# Minibinder variants against Arabidopsis protein disulfide isomerase-like 1-5

The target was the thioredoxin domain of protein disulfide isomerase-like 1-5 from Arabidopsis thaliana.

Target sequence: LQEDRPEQQSEAETVSKAQRIVLELNGDYTKRVIDGNEFVMVLGYAPWCARSAELMPRFAEAATALKEIGSSVLMAKIDGDRYSKIASELEIKGFPTLLLFVNGTSLTYNGGSSAEDIVIWVQKKTG

Starting binder sequence: SRRARIKAEIARTEYRIDRAFDAYQYLWRLMVANGGRASDAFEETIYRLHRMMMAYDDRLEALRAQLQ

Predicted structure:
């Protein structure tokens, strides 16, 4: 029997499981996601933005925590530089921006950047 | 014509992303209804659909650029 364990993975090849459950939005299904789900939290980011890069893993951790406690919030992200027209329509004016859409109407998150801060706030708004 | 072929491929790709998205939303809602719990295989299927939607989106962007 052969054990199928990869000997080594570079950090660039490793995708955390938390990051897998964060839906990447685009030009074609963003409106359907926001309008078709009661709660959607969107991280507006840019790949070149250091503050976005620092927030992304905390956002993914928050998504995992919310999933584990049974929250119905769909956690999503959008590259607001690549999809600038859609980001502007969502009122993402800087990076990072965190918005919670409640039946298509946004609430801006202005809290702390830890996963716990995000989870607590989302639970308050969706609970 | 070349333009007609590109438009046909756009329509085909739009159909595929629409089907992948519907499947993704259905499975996501099932997972939420189960308290956020799912087997590894179930979650892998959701992730594969997510990857497909991103790939189809890249394809659509490229195809649409050829008509502009």

All structures and effects described here were computed, and none was confirmed by experiment.

## 1. Q25M, W28Y and H50S

The first mutant combined Q25M and W28Y in binder helix 1 with H50S in helix 2, and it scored level with the starting design, which remained the baseline. M25 exchanged a hydrogen bond to target N37 for packing against target L74. Y28 still touched L74 and added a hydrogen bond to the backbone of target V73. The small S50 lost most of the histidine's contact with target L23 and E24. Gains and losses may have cancelled.

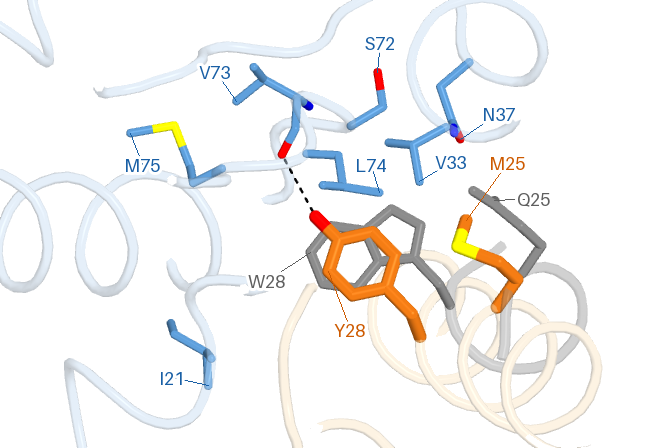
W28Y and Q25M near target N37, V73 and L74, with old side chains in gray, new ones in orange and target residues in blue. Here and below, any dashes link polar atoms that lie close in one sampled model; only those that persist from model to model count as bonds in the text.

## 2. D18N, E61D and R64K

Together, D18N in helix 1 and E61D and R64K in helix 2 were predicted to impair binding. N18 reduced a salt bridge with target R32 to a hydrogen bond, and K64 lost the arginine's salt bridge to target D28, although D61 still paired with target R82. The two missing charge pairs were a plausible cause.

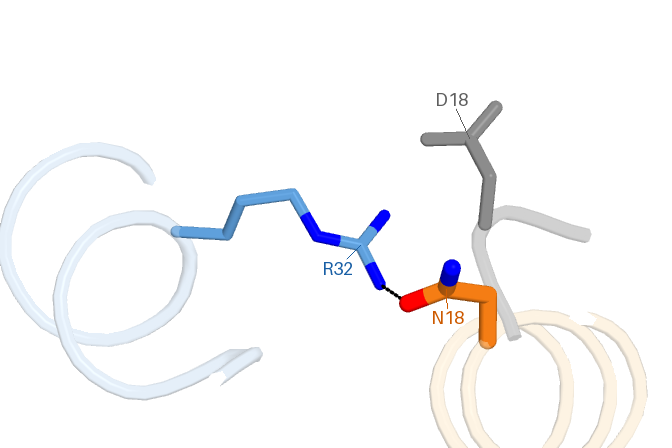
D18N beside target R32.

## 3. V32T and R64H

Pairing V32T in helix 1 with R64H was computed to be unfavorable. T32 rested against target S72 much as the similarly shaped valine had, whereas H64 gave up the salt bridge to target D28. That was the visible loss, though a cost from the more polar threonine could not be excluded.

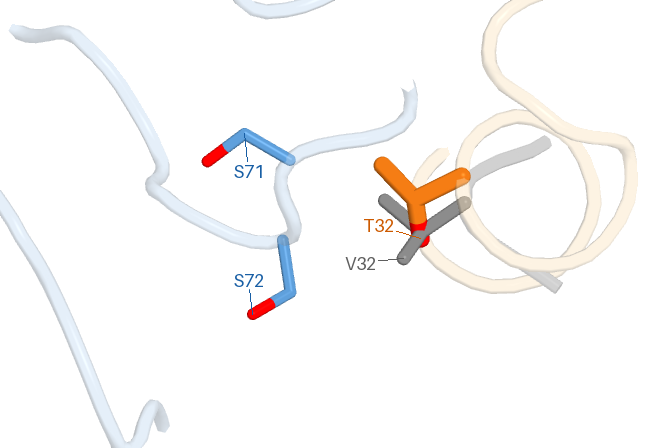
V32T beside target S71 and S72.

## 4. D22K, R29Q and L60F

The mutant carrying D22K and R29Q in helix 1 and L60F in helix 2 scored far below the baseline. Previously, D22 had paired with target R32, R29 had hydrogen-bonded to the backbone of target G36, and L60 had only grazed target D28. The mutant could not be placed reliably, so its contacts offered no explanation. Repulsion between K22 and target R32 was one possibility.

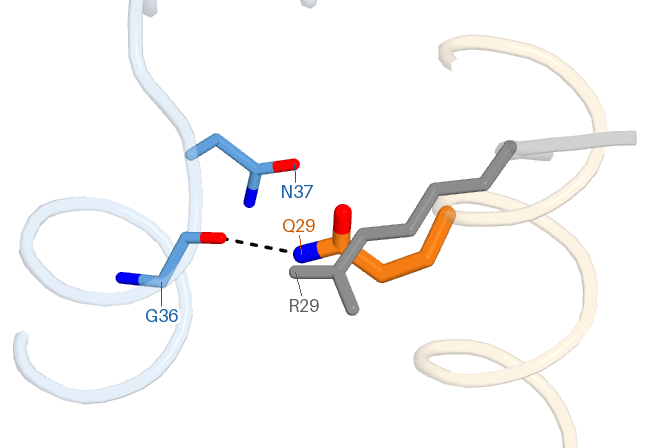
R29Q near target G36 and N37.

## 5. H50W, E61Y and R64H

Three helix 2 replacements, H50W, E61Y and R64H, had a strongly negative predicted effect. They removed the histidine lying against target L23 and E24, along with charged partners of target R82 and D28. No dependable binding arrangement emerged, leaving it unclear whether the added bulk or the lost charges mattered more.

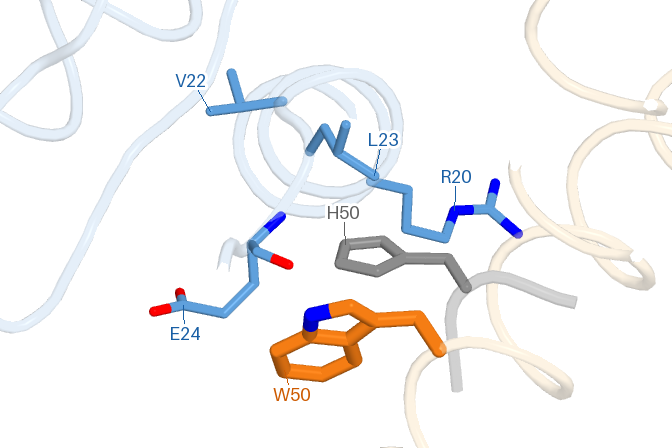
H50W near target R20, V22, L23 and E24.

## 6. Q25M

On its own, Q25M was predicted to stabilize the complex greatly, and it became the baseline. The glutamine's hydrogen bond to target N37 gave way to methionine packing on target L74. Binder W28 gained contact with target S72 and V73, while binder R29 picked up a hydrogen bond to N37.

A flexible nonpolar side chain apparently suited this leucine patch better than an amide. The result also implied that W28Y, H50S or both had offset the benefit in mutant 1.

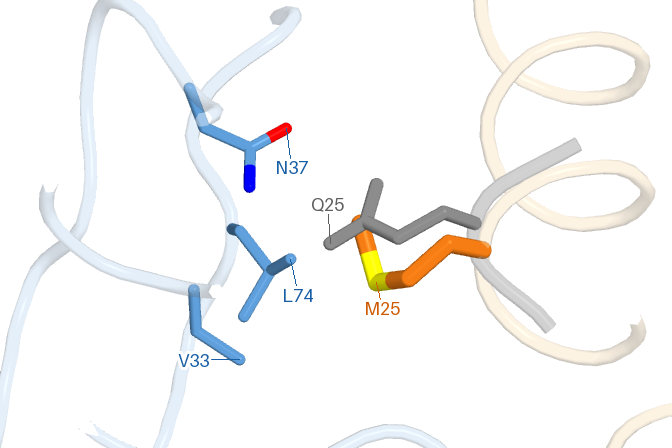
Q25M among target V33, N37 and L74.

## 7. D18Y and Y24M

With D18Y and Y24M in helix 1, the binder scored below the new baseline. Y18 traded the salt bridge to target R32 for packing against target D28, Y29 and R32, plus a hydrogen bond to the D28 backbone. M24 touched target L23, as the tyrosine had. These contacts did not settle whether the cost lay in the lost charge or in the lost ring.

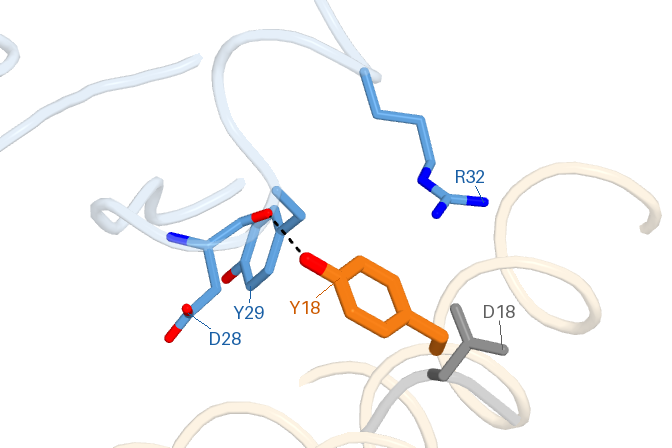
D18Y beside target D28, Y29 and R32.

## 8. M31R and E44D

M31R in helix 1 and E44D in helix 2 were jointly computed to be highly unfavorable. M31 had leaned on target K67, but R31 lay against target R20 and hydrogen-bonded to its backbone. The shorter D44 lost the salt bridge to R20. The binder also shifted, separating its M25 from target L74 and its W28 from target S72 and V73. Undoing the packing that came with Q25M probably contributed to the drop.

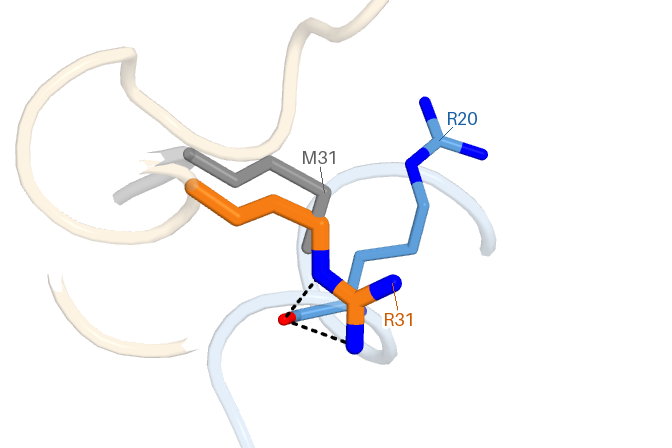
M31R beside target R20, with the baseline binder superposed on the mutant's pose.

## 9. E43R and R64Y

The helix 2 replacements E43R and R64Y were predicted to destabilize the complex severely. Reversing the charge at position 43 broke a salt bridge to target K67 and left an arginine next to the equally positive target R20. Y64 did not keep the link to target D28. The binder again moved, with the same packing losses at M25 and W28, suggesting that these charge pairs helped to position it.

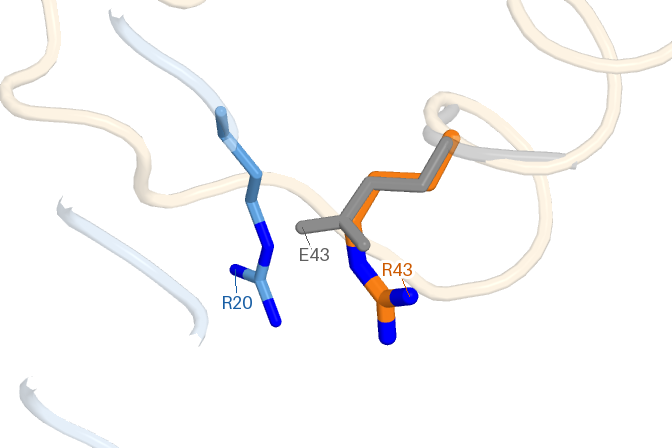
E43R beside target R20, with the baseline binder overlaid on the mutant's pose.

## 10. D18Y, D57S and R64A

The predicted effect of combining D18Y with the helix 2 replacements D57S and R64A was positive, and all three were carried forward. D57 had bonded to target N26, R82 and Y83, but sat close to the negative target D28. The neutral S57 hydrogen-bonded to both N26 and D28, and binder E61 took up contact with Y83.

Y18 packed against target R32 and bonded to the D28 backbone, while binder positions 18, 22 and 64 all lost their salt bridges. Relief of repulsion at position 57 was a plausible source of the gain, although D57S was never tested alone.

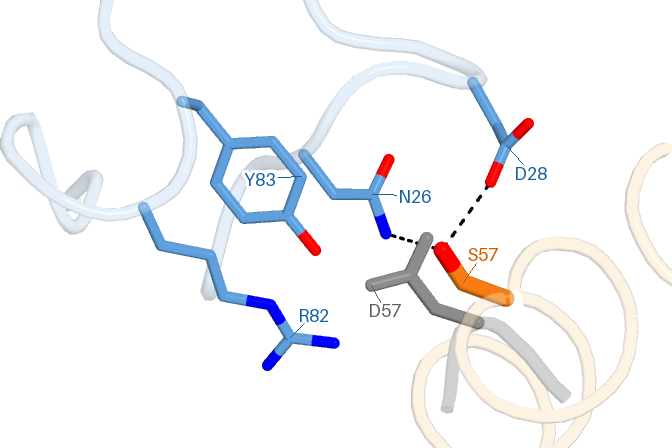
D57S among target N26, D28, R82 and Y83.

## 11. Y18D

Restoring the aspartate with Y18D was computed to be neutral, so the baseline kept Y18. The tyrosine's packing on target R32 and its hydrogen bond to the backbone of target D28 gave way to salt bridges from binder D18 and D22 to R32. The two arrangements seemed interchangeable, which argued against D18Y as the source of the preceding gain.

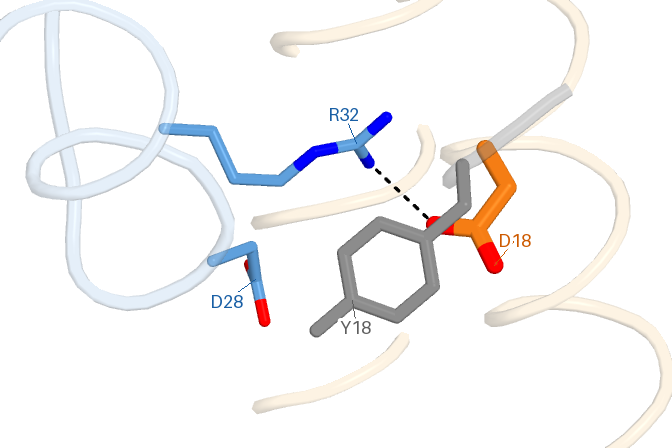
Y18D near target D28 and R32.

## 12. Y18E

A longer acid at the same site, Y18E, scored about the same as the baseline and was not retained. E18 made only glancing contact with target R32, but binder D22 recovered its salt bridge to that arginine. This neighbor may have compensated, making position 18 fairly tolerant.

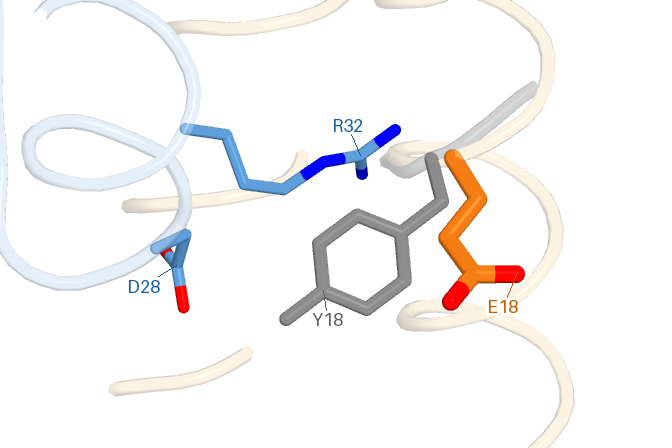
Y18E near target D28 and R32.

## 13. E44D

E44D alone had no appreciable predicted effect, and the baseline retained E44. This time the shorter acid preserved the salt bridge to target R20. That pointed toward M31R, or the combination, as the problem in mutant 8, although the baseline had changed in between.

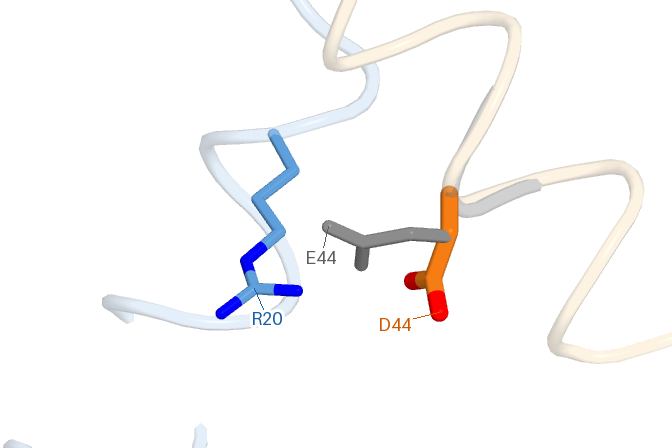
E44D beside target R20.

## 14. I17L and A64R

I17L in helix 1, together with A64R in helix 2, was predicted to improve binding, and this mutant became the baseline. Where I17 had touched target D28, L17 reached target Y29 as well. R64 restored the salt bridge to D28, and binder S57 also packed against that residue. Either the leucine's different branching or the recovered charge pair could have helped, and their effects were not separated.

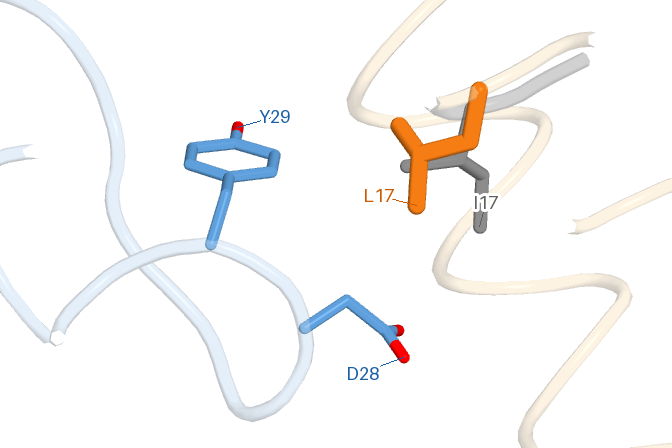
I17L beside target D28 and Y29.

## 15. H50F and D58P

Introducing H50F and D58P into helix 2 was computed to be unfavorable. F50 preserved packing on target L23 and E24, but its nonpolar ring could not make the histidine's hydrogen bond to the E24 backbone. P58 lost the salt bridge to target R82, and proline also tends to distort helices. Either replacement could have been responsible.

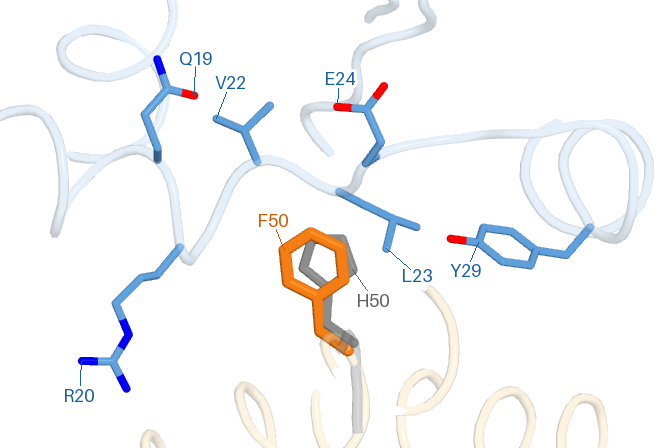
H50F near target V22, L23 and E24.

## 16. F21Y

The helix 1 replacement F21Y left predicted binding essentially unchanged, and F21 stayed. The tyrosine covered target Y29, R32 and V33 as the phenylalanine had, and added a hydrogen bond to the R32 backbone. The shared ring probably did the useful work, with the new bond perhaps only repaying the cost of taking a hydroxyl out of water.

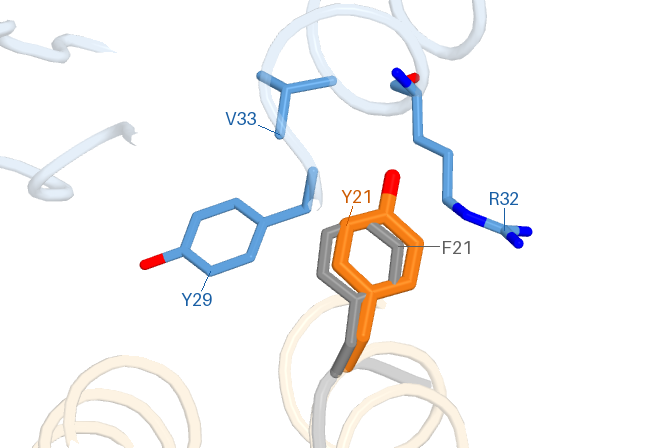
F21Y among target Y29, R32 and V33.

## 17. Y47W, H50W and R64N

A mutant with Y47W, H50W and R64N in helix 2 scored far below the baseline. W47 lost the tyrosine's packing on target R20, W50 retained only packing on target E24, and N64 no longer engaged target D28. The binder shifted, pulling its L17, M25 and W28 away from target Y29, L74 and S72, respectively. The tryptophans may have been too bulky, but both mutants containing H50W also lacked R64, so the cause remained open.

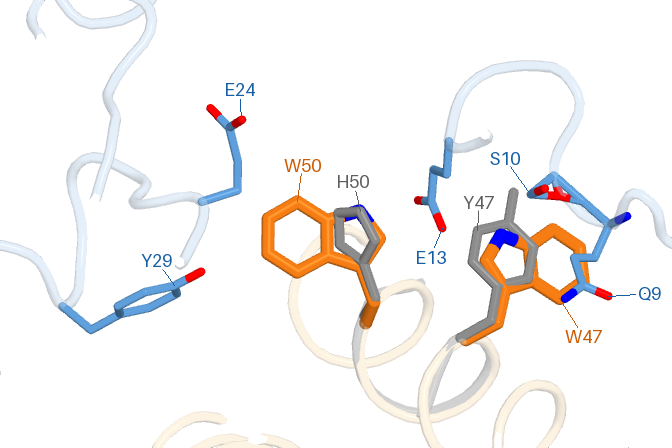
H50W and Y47W with target Q9, S10, E13, E24 and Y29, and the baseline binder superposed on the mutant's pose.

## The resulting design

Mutant 14 was the best overall and scored far above the starting design. It carried I17L, D18Y, Q25M and D57S, with position 64 back at its original arginine.

Final binder sequence: SRRARIKAEIARTEYRLYRAFDAYMYLWRLMVANGGRASDAFEETIYRLHRMMMAYSDRLEALRAQLQ

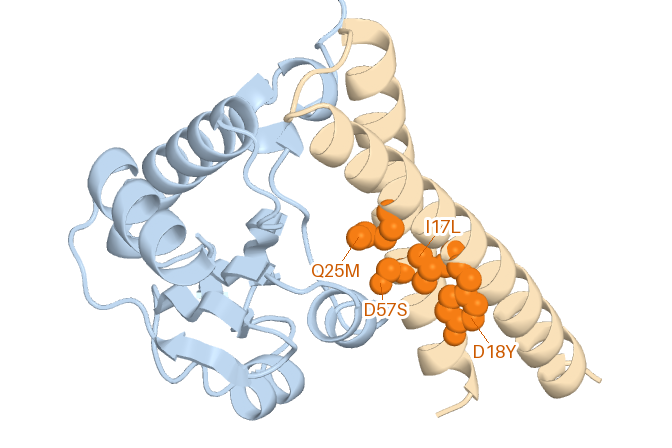
The whole final complex, with the target in pale blue, the binder in pale orange and side chains that differ from the start as orange spheres.

## What the predictions favored

On binder helix 1, the predictions favored nonpolar packing. The clearest case was methionine at position 25 against target L74, supported by binder W28 across target S72, V73 and L74. Binder L17 and an aromatic ring at position 21 covered target Y29, while position 18 accepted tyrosine or either acid.

On helix 2, the favored pattern was complementary charge: acids at binder positions 40 and 43 for target K17, at 43 also for K67, at 44 for R20, and at 58 and 61 for R82. Around target D28, the best design had a small neutral hydrogen-bonding residue at position 57 and arginine at 64. Binder Y47 packed on target R20, and H50 supplied both packing and a backbone hydrogen bond at target E24.

The changes to avoid were inferred from combined replacements and were therefore less certain. They included positive charge at binder positions 22, 31 or 43, tryptophan at 47 or 50, and proline within helix 2. Every mutant that shifted the binder and drew M25 off target L74 was predicted to bind far more weakly, making that contact a priority to preserve.